Interviewer: The target is a bacterial thioredoxin domain-containing protein, possibly a single domain of it: MNEPSPTLAAPPVRGTFDLIDHNGHEVNGRTYRGKYVIIFFGFTHCKAICPRALSRLSVVLHRLGPRAERIQPLYVTVDPRRDTPAVMKEFLASSYPRFTGLTGSTQQIEWAKRSFRVFSTEVSDQGEPDGYRMPHSAFTYVLGPNGCYLTHFTDAVEEDELTTALLSIVE

The starting design is an 82-residue minibinder: QEKASEALKKQIRELIEFVLELIKFHYPGGDKEAASLASLLLQFAPKANRKAARKFAKKLIKKAKKDPEALLEVVDELEEVL

A model of the two together, with the target as the first chain:
Amino acid sequence: MNEPSPTLAAPPVRGTFDLIDHNGHEVNGRTYRGKYVIIFFGFTHCKAICPRALSRLSVVLHRLGPRAERIQPLYVTVDPRRDTPAVMKEFLASSYPRFTGLTGSTQQIEWAKRSFRVFSTEVSDQGEPDGYRMPHSAFTYVLGPNGCYLTHFTDAVEEDELTTALLSIVE
Amino acid sequence: QEKASEALKKQIRELIEFVLELIKFHYPGGDKEAASLASLLLQFAPKANRKAARKFAKKLIKKAKKDPEALLEVVDELEEVL
């Protein structure tokens, strides 16, 4: 019996950014105007959450067939110190070629994190090869062709459910 | 290990507020968002507090379903689990 979400409510995510893509070009929301944007924040040294999210979306994009051409998948680093444009490009090319990697200065990345309400932090951990781990939120955001937030997905959404949802969203 | 810094506690509070905004915006729903929050809180909670952190996350979900406008009332309990 509950009413749907009010259409007048401010979206929970601003969804704006000014970043550098994995070819060294400056990009922002206007760069991708006209396409649905699916964006996930992570980093190339993440060994579990990011590979699962990237693999899941890669399978889903394949299942969408021609509709996948309406979608720009973006992978934004939260660790720009290690994830330069060239590093992002090499990481994505072999296993996740549909994705465009985004990086930038520390300030650009912090601004994007604030815009999407992304949490990530560095915690010392002598059990890790590089001495730290990075707890982070694992939301995948969907923006419409005009740059406006449409919805999000959590790590718990499986491939079939995500495929069905994107078929209903992407025209 | 050591207590979470005040800066980390502030960031976690902000994350909880964001998750509650997502639940409110996309009503009805929220089970997957609550599970995501619970999983993240366990990464920060001291080992001794993990049971309390799970209970806190479930309390937020229950409050969100019954009375979304009162969600911030439970945020003050955050320091007890972190």
């Amino acid at each position: 019996m509950n009413e749907p979400s009010p259409t007048l409510a401010a979206p929970p995510v601003r969804g704006t950014f000014d970043l550098i893509d994995h070819n060294g070009h400056e990009v922002n929301g206007r760069t991708y105007r006209g396409k649905y944007v699916i964006i996930f924040f992570g980093f190339t040294h993440c060994k579990a959450i990011c590979p699962r999210a990237l693999s899941r979306l890669s399978v889903v994009l394949h299942r969408l067939g021609p509709r996948a051409e309406r979608i720009q998948p973006l992978y934004v680093t939260v660790d720009p110190r290690r994830d330069t444009p060239a590093v992002m490009k090499e990481f994505l090319a072999s296993s996740y070629p549909r994705f465009t990697g985004l990086t930038g200065s520390t300030q650009q990345i912090e601004w994007a994190k604030r815009s999407f309400r992304v949490f990530s932090t560095e915690v010392s951990d002598q059990g890790e090869p590089d001495g730290y781990r990075m707890p982070h939120s694992a939301f995948t955001y969907v923006l419409g062709p005009n740059g406006c937030y449409l919805t999000h997905f959590t790590d718990a959404v499986e491939e079939d459910e995500l495929t069905t949802a994107l078929l209903s969203i992407v025209e | 290990q050591e207590k979470a810094s005040e800066a980390l506690k502030k960031q976690i509070r902000e994350l909880i507020e964001f998750v509650l905004e997502l639940i409110k915006f996309h009503y009805p729903g929220g089970d997957k968002e609550a599970a995501s929050l619970a999983s993240l809180l366990l990464q920060f909670a001291p080992k001794a507090n993990r049971k309390a952190a799970r209970k806190f996350a479930k309390k937020l979900i229950k409050k969100a379903k019954k009375d979304p406008e009162a969600l911030l009332e439970v945020v003050d309990e955050l320091e007890e689990v972190l």

How does it sit?

Designer: All structures and outcomes here are computed predictions, plausible but unmeasured. Along the binder's first helix, L8, Q11, I12 and L15 gather around target F119, while F18 and L22 cover target P12 and F139. From the second helix, L40 and F44 meet target F119 and P135. Salt bridges join binder E21 to target R117 and binder K32 to target E161.

Interviewer: Should the first trial, F18Y+L22D, go into affinity maturation?

Designer: No, it is predicted to undermine binding severely. No reliable pose emerges. Both first-helix positions originally cover target P12 and F139, so adding a hydroxyl and a charge plausibly spoils a nonpolar fit.

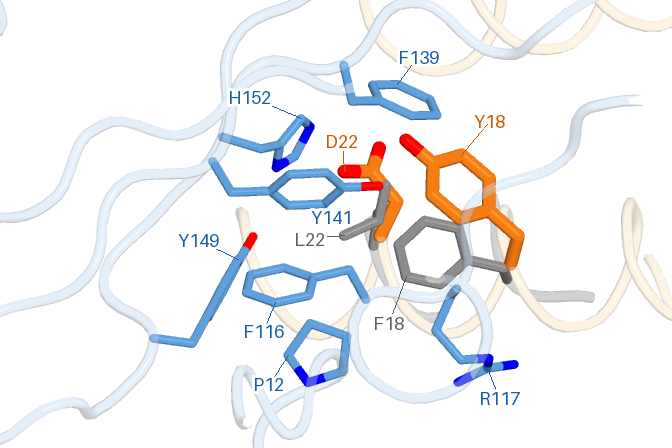
F18Y+L22D is laid onto the earlier pose, with old side chains gray, new ones orange and target residues, including P12, F139 and H152, blue. Here and below, any dashes link polar atoms that lie close in one sampled model; the text follows the consensus of the predictions, so the two can differ.

Interviewer: Would E14D+F18Y help or hurt the interaction?

Designer: Hurt, the prediction says. Binder E14, on the first helix, only grazes target R117, and aspartate shortens its reach, while tyrosine makes position 18 more polar. The variant's placement is uncertain, so contacts cannot assign blame.

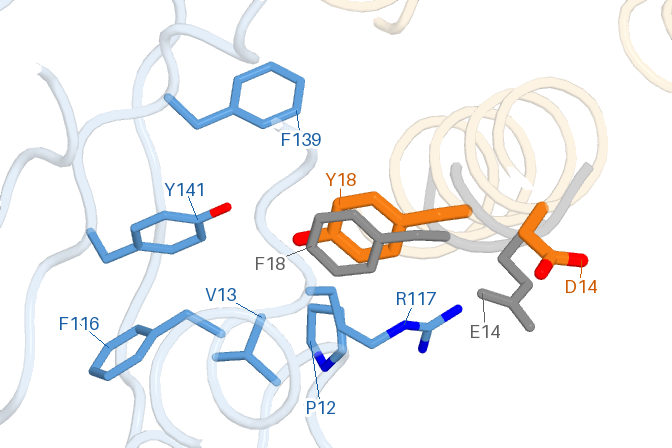
E14D+F18Y is shown with target P12, V13, R117 and F139.

Interviewer: Does F18W alone do anything to binding?

Designer: Yes, it greatly weakens predicted binding and leaves no dependable pose. Binder F18 nestles among target P12, V13, R117 and F139, and I infer that the larger indole fits that space poorly.

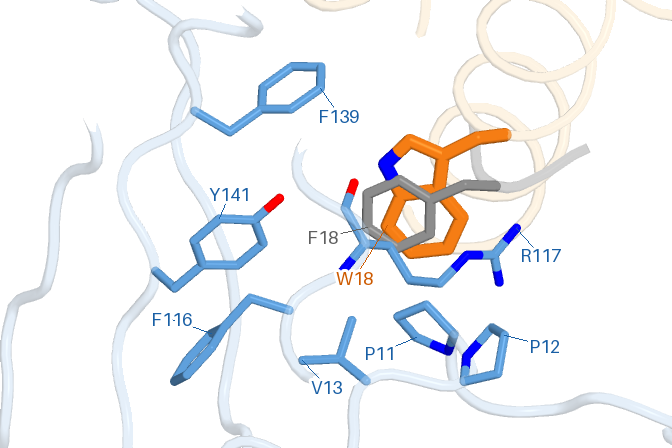
F18W appears beside target P12, V13, R117 and F139.

Interviewer: Can you tell me whether F18Y+Y27M damages the interface?

Designer: Yes, modelled binding suffers badly, again without a trustworthy pose. Binder Y27 sits in a loop and merely brushes target E3 and P4. That makes the closely packed position 18 my suspect, though this trial doesn't isolate it.

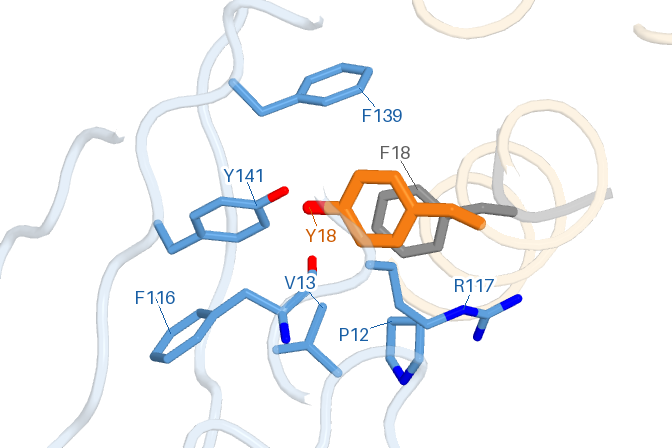
F18Y is laid onto the earlier pose near target P12, V13, R117 and F139.

Interviewer: Would E33K+L40M be a gain or a loss?

Designer: A predicted loss. On the second helix, K33 still touches target H152 but lacks glutamate's hydrogen bond to it and contact with target T154. Position 40 trades target F119, P135 and H136 for S137, A138 and F139. Binder L8, Q11 and I12 also leave target F119, and new contacts there from binder E14 and F18 apparently don't compensate.

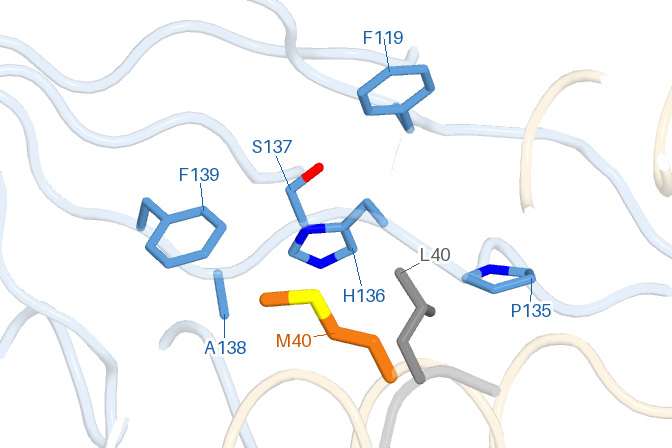
L40M is shown with target F119, P135, S137 and F139.

Interviewer: Would H26R+E33I hurt the binder's grip?

Designer: Yes, it is expected to weaken it. Binder H26, ending the first helix, hydrogen-bonds to target Y149, and binder E33 to target H152. Both bonds disappear as the pose shifts: arginine rests against target P6, and isoleucine, whose side chain cannot hydrogen-bond, finds no lasting partner.

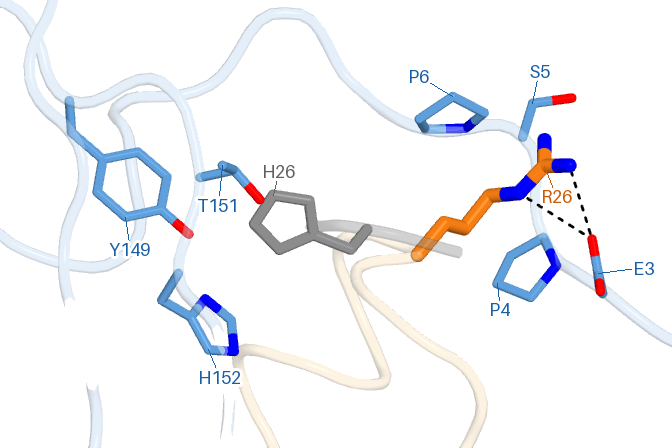
H26R appears with target P6, Y149, T151 and H152.

Interviewer: Should L22Y+E33L be carried forward?

Designer: No, it seems to undermine computed binding heavily, with no convincing pose. Tyrosine may crowd the space binder L22 fills among target P12, F139 and H152, and leucine cannot replace binder E33's hydrogen bond.

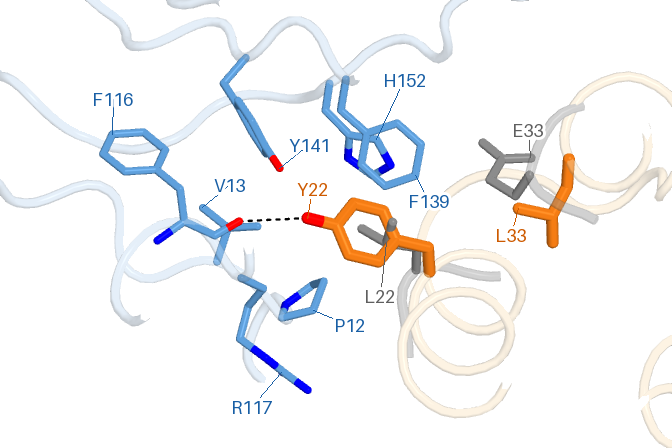
L22Y+E33L is shown near target P12, F139 and H152.

Interviewer: Would F18Y+L22F help or hurt?

Designer: It is predicted to hurt. In a shifted pose, binder Y18 hydrogen-bonds to the backbone of target R117 and lies against target F119 and S137, while binder F22 keeps only target F139. Both leave target P12, and binder L8, Q11 and I12 lose target F119. The new bonds seem not to repay that lost packing.

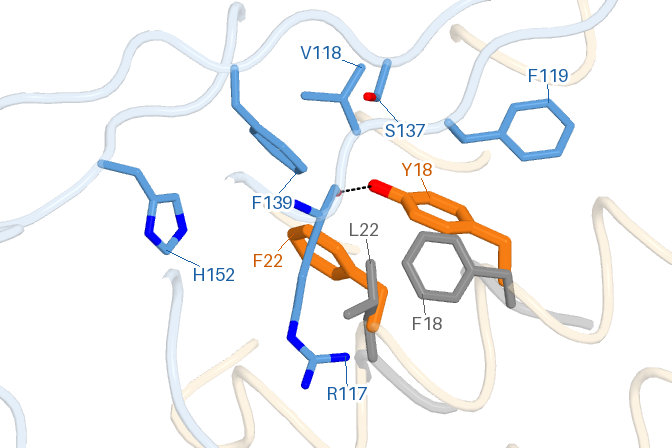
F18Y+L22F appears near target R117, F119, S137 and F139, with the old binder laid onto the new pose.

Interviewer: Does Y27H+Q43M do anything to binding at all?

Designer: Not really, it is neutral in the model. Binder H27 reaches from its loop to target T7. On the second helix, M43 keeps glutamine's contact with target P135 but loses a backbone hydrogen bond with target R133. The starting sequence remains the working design.

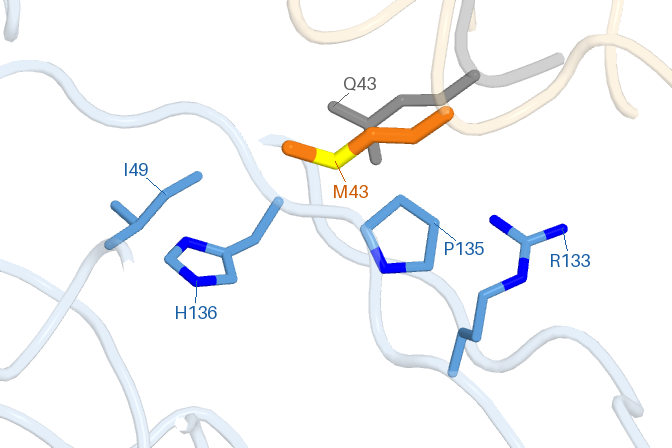
Q43M is shown with target I49, R133, P135 and H136.

Interviewer: Can you say whether Q11R+L15F damages the interface?

Designer: No, predicted binding benefits, and this becomes the working design. Both first-helix positions stay on target F119. Arginine adds hydrogen bonds to target T121 and the backbone of S120, despite the like charge of target K113 nearby. Phenylalanine's broader ring extends to target S137 and F139. Binder Q43 and F44 gain contacts too. Either mutation, or both, could be responsible.

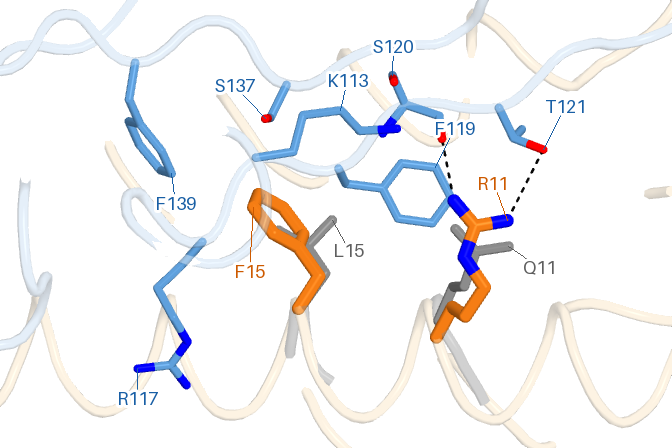
Q11R+L15F appears with target K113, F119, S120, T121, S137 and F139.

Interviewer: From there, would R11Y+F15L be a gain or a loss?

Designer: A large computed loss. Binder Y11 touches target T121 but gives up arginine's hydrogen bonds and its contact with target F119. Restoring leucine at 15 forfeits target S137 and F139. Binder L8 and I12 also slip off target F119, suggesting the whole cluster loosens.

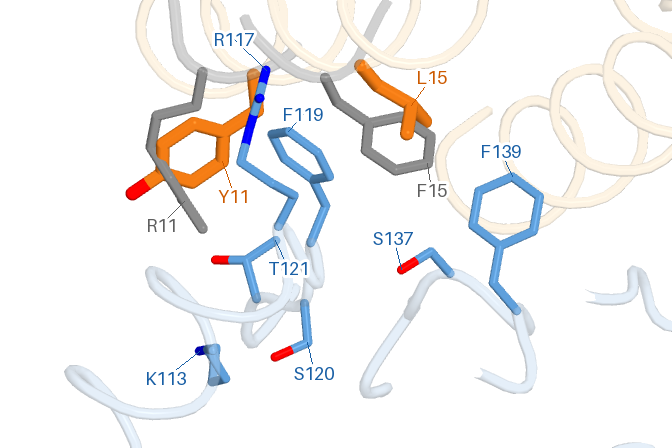
R11Y+F15L is shown with target F119, S120, T121, S137 and F139.

Interviewer: Would F25M+E69K hurt the grip on the target?

Designer: No, it is expected to improve it, and both mutations join the working design. The contacts don't explain why. Binder F25, late in the first helix, touches target P11, P12 and Y149 and shares a backbone hydrogen bond with target S5; methionine keeps only P12. Binder H26 loses target Y149 and T151 as well. Position 69, on the fourth helix, has no stable target contact before or after.

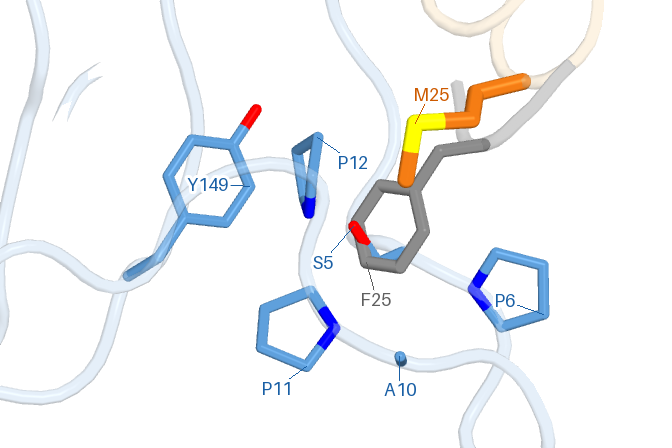
F25M appears near target S5, P11, P12 and Y149.

Interviewer: Should L40E go into affinity maturation?

Designer: No, it sharply undermines modelled binding, and no credible pose remains. Binder L40 lies against target F119, P135 and H136, where burying a carboxylate probably costs too much.

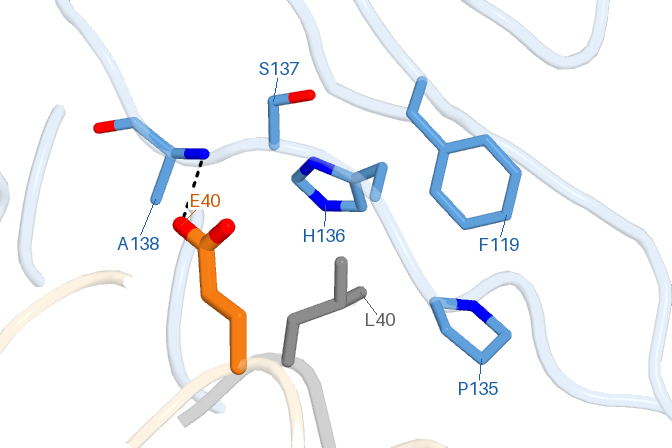
L40E is shown with target F119, P135 and H136.

Interviewer: Would F18L+E21V help or hurt?

Designer: Hurt, according to the prediction. The smaller leucine retains target P12, R117 and F139 but loses V13. Valine, further along the first helix, touches target P12 but cannot keep glutamate's salt bridge to target R117. Either loss could matter.

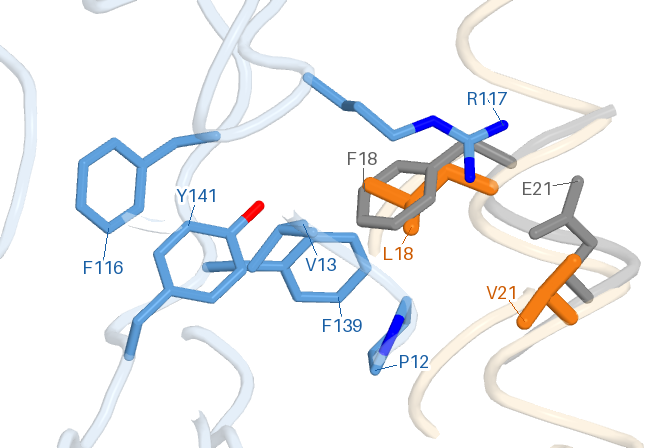
F18L+E21V appears beside target P12, V13, R117 and F139.

Interviewer: Does E79D do anything to binding?

Designer: Yes, it strengthens predicted binding and enters the working design. This fourth-helix side chain shortens but keeps its charge, and neither version steadily contacts the target. Binder H26 regains its hydrogen bond to target Y149, though the contacts don't show how the mutation would cause that.

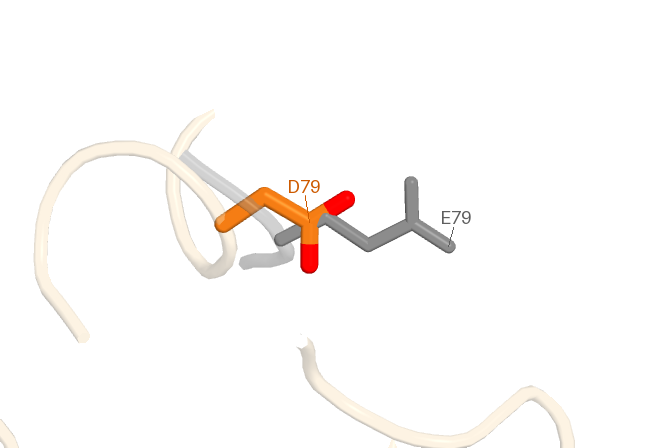
E79D is shown with no target residue close enough to draw.

Interviewer: Which design comes out best overall?

Designer: The one carrying Q11R+L15F+F25M+E69K+E79D, predicted to bind far better than the start, with a confidently modelled interface. Its sequence is: QEKASEALKKRIREFIEFVLELIKMHYPGGDKEAASLASLLLQFAPKANRKAARKFAKKLIKKAKKDPKALLEVVDELDEVL

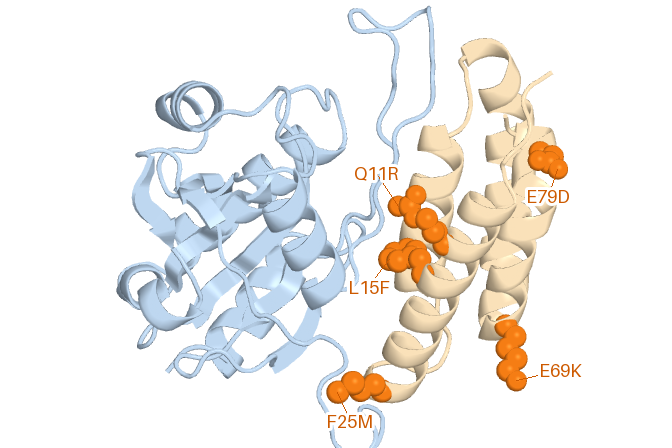
The final complex has the target in pale blue, the binder in pale orange and side chains that differ from the start as orange spheres.

Interviewer: So what does this target want from a binder?

Designer: The predictions favor nonpolar cover over target F119, F139 and P12. Binder L8, I12, L40 and F44 surround target F119, aromatic F15 spans from there to target F139, and F18 and L22 continue to target P12. Position 18 seems to want phenylalanine: tryptophan fares poorly alone, as does every combination containing tyrosine or leucine there.

Around that core, they favor polar partners: binder R11, alongside F15, for target S120 and T121; binder E21 for target R117; binder H26 for target Y149; and binder E33 for target H152. These preferences come from paired mutations, so each is tentative. Binder positions 25 and 43 appear to accept methionine, while K69 and D79 have no evident interface role.

The predictions argue against acidic side chains at binder positions 22 and 40, bulkier rings at 18 and 22, and trading away the surrounding hydrogen bonds and salt bridge for hydrophobic side chains.